The target is UPF0200 protein mru_1224, from Methanobacteriaceae.

Target sequence: MKVIGVTGLPGSGKSILFDTAEEKGALVVCMGDLVREKAAERGEDSGTTARKLREEFGQYIVAELTIERIKEILEKDKDAKIILVDGIRSPYEIELFKESFDNFISVSIYASPQTRFERLVLRNREDDPEVYEDFLVRDNREIGFGIAEVVATADYMLNNECSLEEFKQSVADFIEKEMD

Starting binder sequence: MGYDEESMKLRLDIVDLILERGENHAPDKEDIVRKGKLALRTLKKVIKNREKWEKEQKEKEAKQ

The structures and the effect of every mutation are computed predictions, not measurements.

## Design 1: I14W

Q: What happens when I14W puts a tryptophan in the binder's first helix?

A: The design scores far below its parent, the starting binder, which stays in place. Ile14 nestles against the target's Tyr110, Ala148, Val151 and Ala152, whereas the Trp14 binder cannot be placed reliably. The double ring is probably too large for this hydrophobic patch.

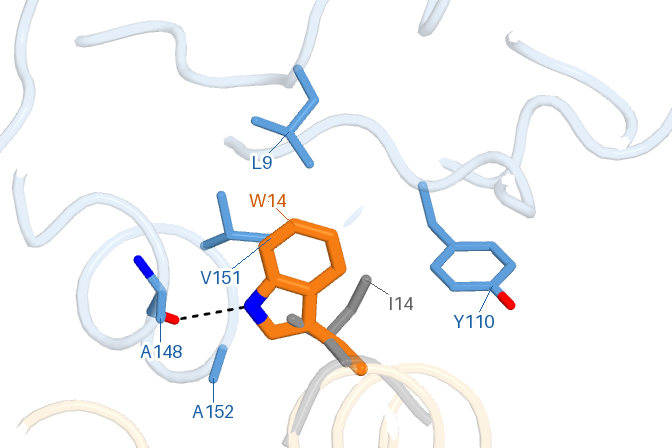
I14W near target Tyr110, Ala148, Val151 and Ala152, with the old side chain gray, the new one orange and target residues blue. Only one of the repeated predictions is pictured each time, with dashes for its possible hydrogen bonds; the discussion ignores those that don't recur across predictions.

## Design 2: H25Y

Q: How does H25Y, farther along the first helix, compare?

A: It scores about level with the parent and is not kept. His25 only grazes the target's Asn140, while tyrosine lies against Asn140, Ile143 and Gly144. The broader contact brings no evident benefit.

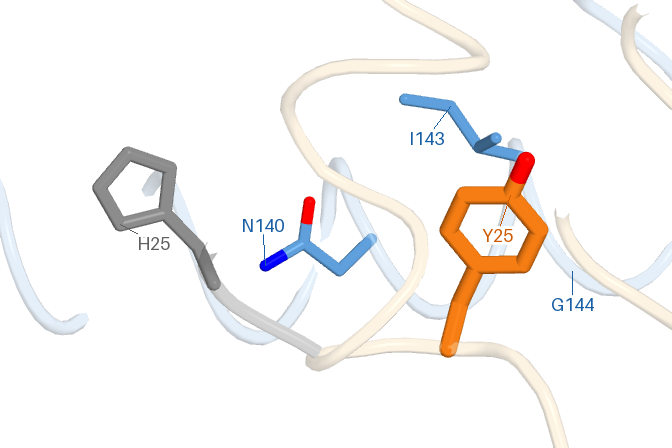
H25Y beside target Asn140, Ile143 and Gly144, with the old binder overlaid on the new pose.

## Design 3: R11I

Q: What does the hydrophobic mutation R11I do in the first helix?

A: It drops the design far below the parent, so Arg11 stays. The arginine hydrogen-bonds to the backbone of target Ala152 and Ala154 and rests against Ala152 and Met157. An isoleucine side chain cannot make those bonds, which may be why no dependable binding arrangement is predicted.

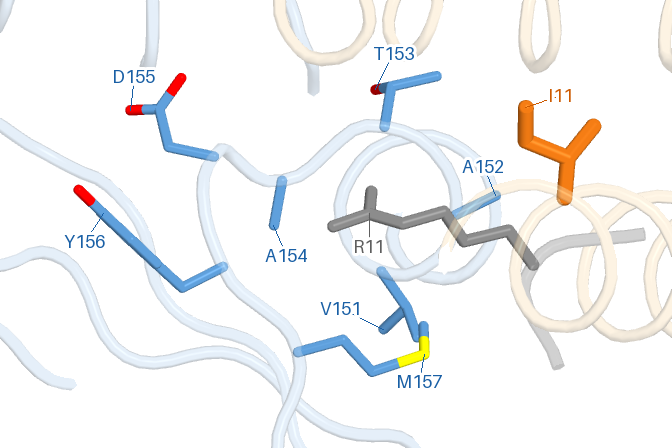
R11I overlaid on the parent's pose, near target Ala152, Ala154 and Met157.

## Design 4: I14L and L17F

Q: How do I14L and L17F fare together in the first helix?

A: The pair scores below the parent and is discarded. Leu14 keeps the target's Val151 and reaches Leu9, but leaves Tyr110, Ala148 and Ala152. Phe17 stays on target Pro113 while trading Ile143 for Leu136. Both positions remain hydrophobic and some contacts form elsewhere, so shape is a plausible cause, though neither mutation can be blamed alone.

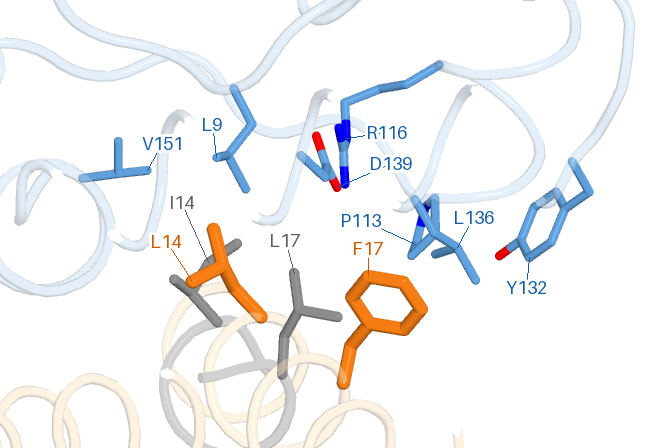
I14L and L17F among target Leu9, Pro113, Leu136 and Val151.

## Design 5: D31E and K35R

Q: What comes of D31E and K35R, two charge-preserving mutations in the second helix?

A: This design scores above the parent and replaces it. Binder residue 31 has no lasting target contact in either form. Lys35 hydrogen-bonds to the backbone of target Gly144; Arg35 keeps that bond, adds one to the Ile143 backbone, and lies against Glu149 in a salt bridge. Binder Ile32 meanwhile leaves target Gly144. Arginine's broad, bond-donating tip is a plausible contributor, but the two mutations are not tested separately.

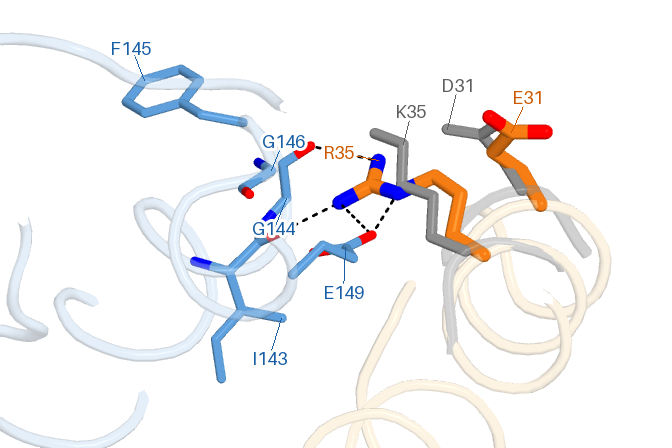
D31E and K35R, with target Ile143, Gly144 and Glu149.

## Design 6: I14V

Q: What is the effect of trimming one carbon from the first helix with I14V?

A: Scoring above the parent, this design becomes the new one. Val14 touches the same target residues as isoleucine: Tyr110, Ala148, Val151 and Ala152. Nearby, binder Met1, Glu6 and Ser7 gain contacts with target Thr153, Asn159 and Met157, respectively, while binder Tyr3 and Asp13 lose hydrogen bonds. Given the tryptophan result, a compact branched side chain may let the helix settle more comfortably.

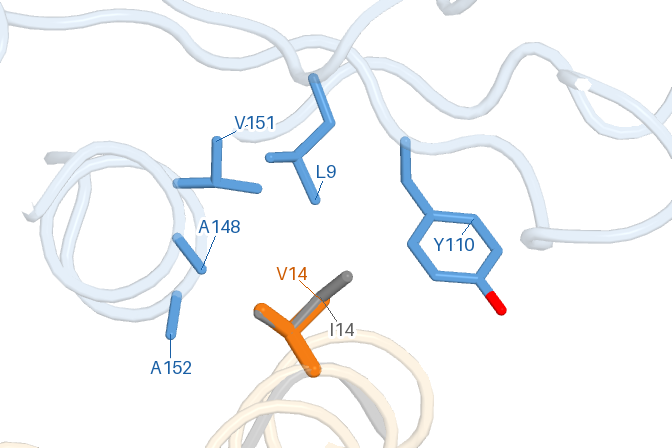
I14V against target Tyr110, Ala148, Val151 and Ala152.

## Design 7: R11W and R35K

Q: Where does a design land with R11W in the first helix and R35K in the second?

A: Far below the parent, so both arginines remain. The prediction gives no trustworthy placement for this binder. The mutations remove Arg11, which bonds to the target backbone at Ala152 and Ala154, and Arg35, which engages target Ile143, Gly144 and Glu149. Lys35 is tolerated in the starting binder, making Trp11 the likelier problem, although this pair cannot prove it.

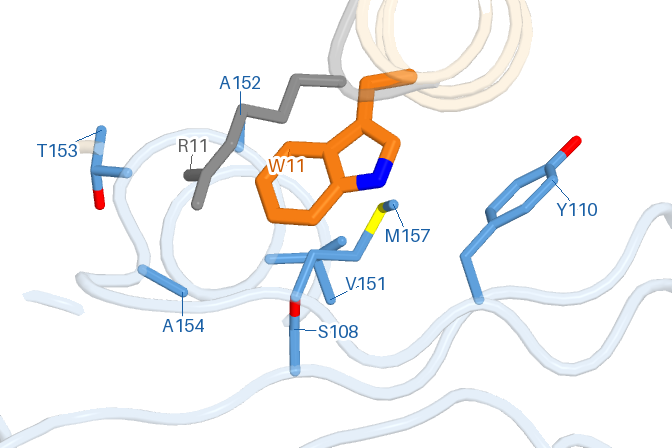
R11W near target Tyr110, Ala152, Ala154 and Met157.

## Design 8: D13E

Q: What follows when D13E lengthens an acidic side chain in the first helix?

A: The result scores below the parent and is set aside. Asp13 only brushes target Tyr110, whereas Glu13 hydrogen-bonds to it. Binder Gly2 and Tyr3 also gain bonds to the target backbone, while binder Met1 and Ser7 lose their contacts with target Thr153 and Met157. These exchanges do not clearly explain the decline, but they show that extra hydrogen bonds need not help.

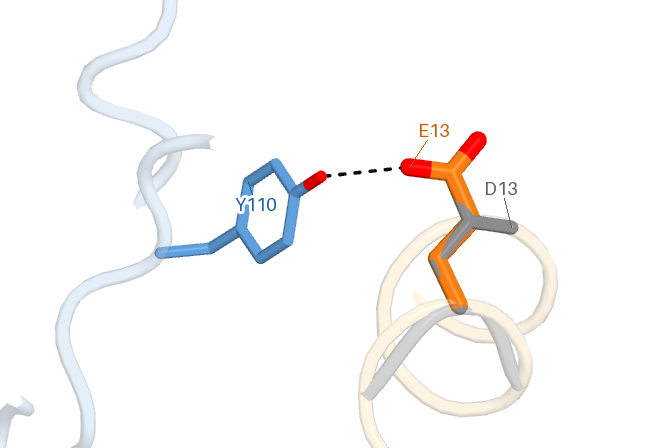
D13E beside target Tyr110.

## Design 9: R35S

Q: How does the design respond to R35S, a small polar residue in the second helix?

A: It scores far below the parent, which is retained. Ser35 hydrogen-bonds to target Glu149, but arginine's salt bridge and its bonds to the Ile143 and Gly144 backbone are gone. Binder Ile18 also loses touch with target Glu149. Serine seems too short to reach the surface around Ile143 and Gly144.

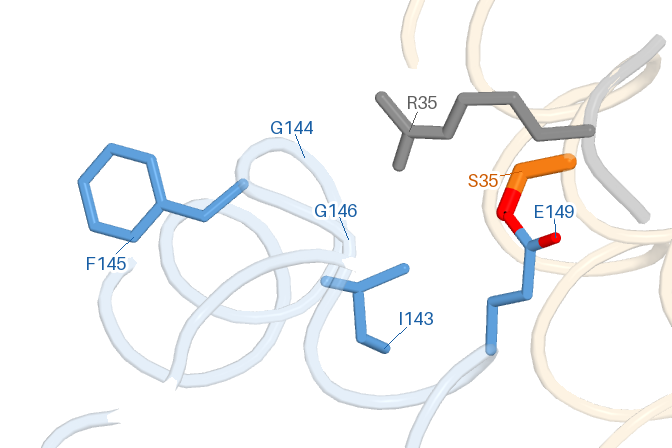
R35S facing target Ile143, Gly144 and Glu149.

## Design 10: L10V

Q: What does L10V, a shorter hydrophobic side chain in the first helix, bring?

A: A score far below the parent's, so Leu10 stays. Leucine spans the target's Tyr110, Met157 and Asn159, while valine reaches only the first two. The lost reach may matter, though it is a small visible change for so large a fall.

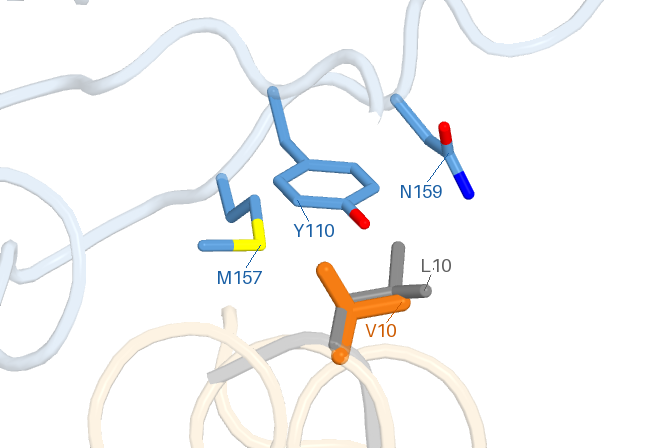
L10V with target Tyr110, Met157 and Asn159.

## Design 11: R35F

Q: What if R35F exchanges a charge in the second helix for an aromatic ring?

A: The design scores above the parent and is carried forward. Phe35 gives up arginine's hydrogen bonds and its salt bridge to target Glu149, and instead lies against Ile143 and Gly144. At the binder's N-terminus, Met1 and Tyr3 regain bonds to the target backbone, while Glu6 and Ser7 lose contacts. Taken together, lysine, arginine, serine and phenylalanine suggest that covering the target's Ile143 and Gly144 matters more here than charge.

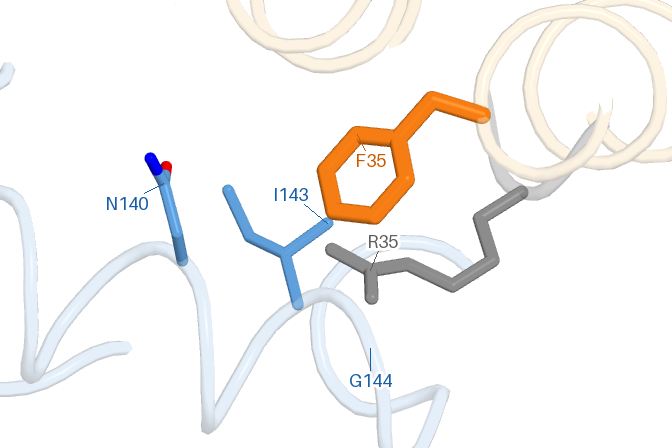
R35F by target Asn140, Ile143 and Gly144, with the old binder overlaid on the new pose.

## Design 12: R11W

Q: How does R11W fare as the only mutation to this parent?

A: It scores far below the parent and is dropped. No convincing complex is predicted once Arg11 and its bonds to the backbone of target Ala152 and Ala154 are removed. Since isoleucine fares similarly, this first-helix position probably needs arginine's reach and hydrogen-bond donors, which hydrophobic bulk does not replace.

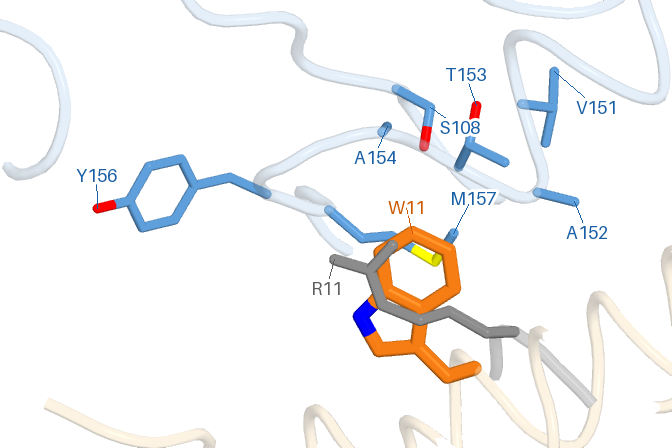
R11W beside target Ala152, Ala154 and Met157.

## Design 13: L10Q

Q: What happens when L10Q makes this first-helix position polar?

A: The design scores roughly even with the parent, and Leu10 is kept. Gln10 leaves the target's Met157 but still touches Tyr110 and Asn159. Valine, in an earlier parent, loses Asn159 instead, so length may count for more than hydrophobicity here.

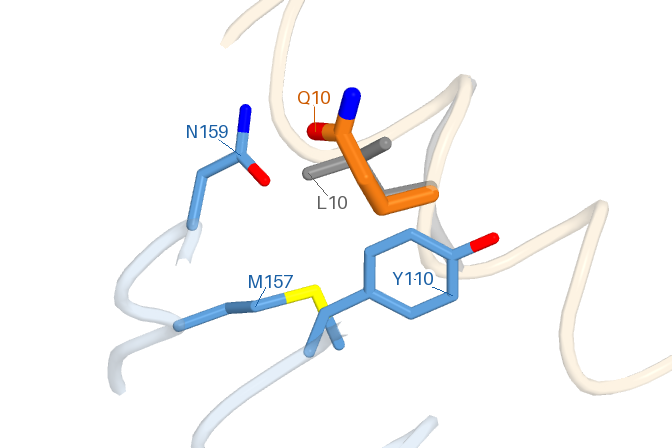
L10Q among target Tyr110, Met157 and Asn159.

## Design 14: Y3W

Q: How does Y3W, in the binder's N-terminal loop, turn out?

A: It scores about the same as the parent and is not adopted. Tyr3 hydrogen-bonds to the backbone of target Thr153 and Ala154, whereas Trp3 simply leans on Thr153. The larger ring's contact may offset the lost bonds.

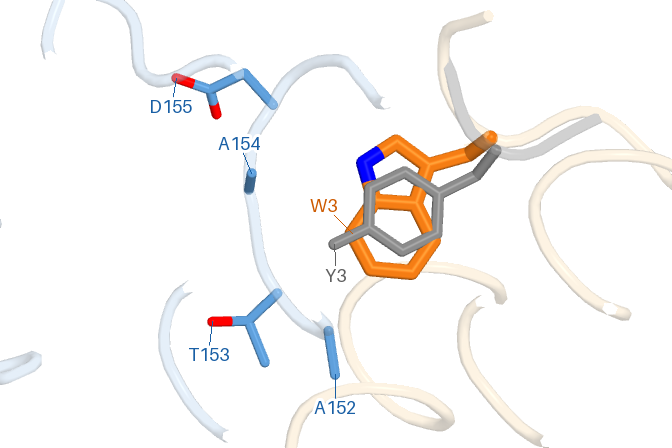
Y3W next to target Thr153 and Ala154.

## Design 15: K45E

Q: What does the charge reversal K45E do in the second helix?

A: The score is essentially unchanged, and the parent stands. Lys45 touches the target's Thr153 and forms a salt bridge with Glu149, while Glu45 keeps only Thr153. Binder Leu38 also slips off target Ile143. The salt bridge appears dispensable, as is common for charge pairs exposed to water.

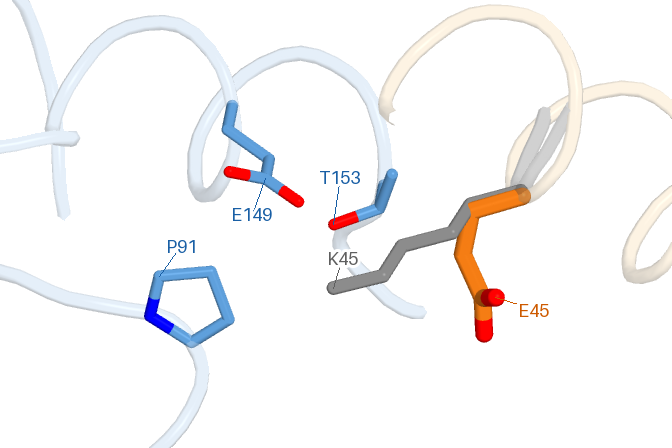
K45E with target Pro91, Glu149 and Thr153.

## Design 16: L17E and R21Y

Q: What results from combining L17E and R21Y in the first helix?

A: The combination scores below the parent and is not kept. Like leucine, Glu17 touches target Pro113 and Ile143, and it adds a salt bridge to Arg116, but it sits near the negative Asp139. Tyr21 avoids arginine's closeness to target Arg116, yet loses the Asp139 salt bridge, the Asn140 hydrogen bond and the Leu136 contact, merely resting on Asn140. Giving Asp139 an acidic neighbor while removing its positive partner may be costly, though the two mutations' effects cannot be separated.

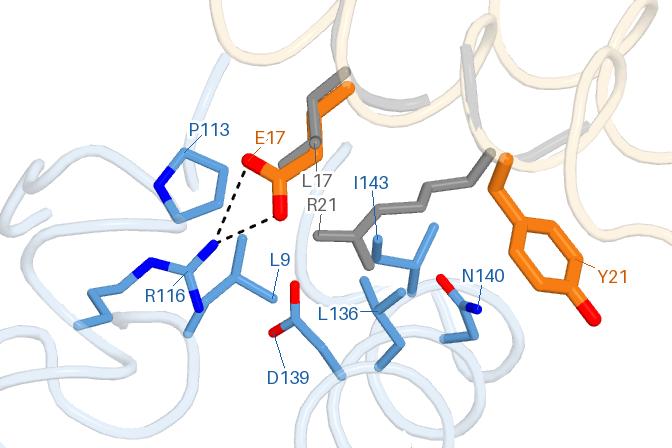
L17E and R21Y among target Pro113, Arg116, Asp139, Asn140 and Ile143.

## The overall best design

Design 11 is the best of the series. It carries I14V, D31E and K35F relative to the starting binder and scores far above it.

Final binder sequence: MGYDEESMKLRLDVVDLILERGENHAPDKEEIVRFGKLALRTLKKVIKNREKWEKEQKEKEAKQ

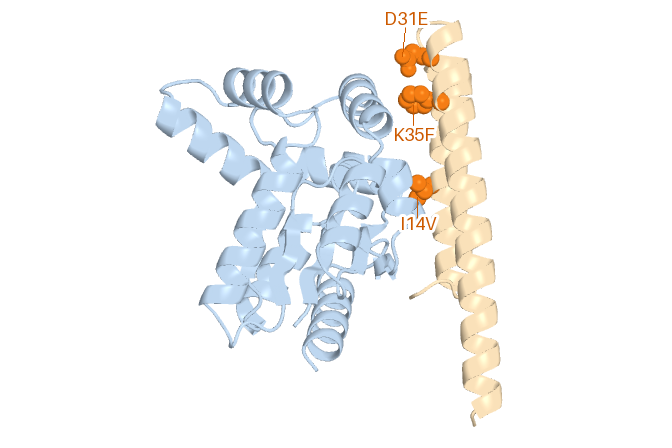
The final complex, with the target pale blue, the binder pale orange and side chains that differ from the start as orange spheres.

## What the predictions favor

The binder's first helix carries much of the modelled interface. The predictions favor arginine at position 11, bonding to the backbone of target Ala152 and Ala154, and a compact valine at 14, against target Tyr110, Ala148 and Ala152. Position 10 suits leucine or glutamine, both long enough to reach target Asn159. Binder Leu17, on target Pro113 and Ile143, and binder Arg21, paired with target Asp139 and Asn140, seem worth keeping, though the evidence comes only from double mutations.

On the second helix, position 35 favors a large side chain covering target Ile143 and Gly144, with phenylalanine ahead of arginine. Binder positions 3, 25 and 45 each tolerate the one alternative tried, and the separate value of Glu31 is unknown.

For predicted binding, avoid hydrophobic replacements for the binder's Arg11, a bulky ring at 14, and short side chains at 10 or 35.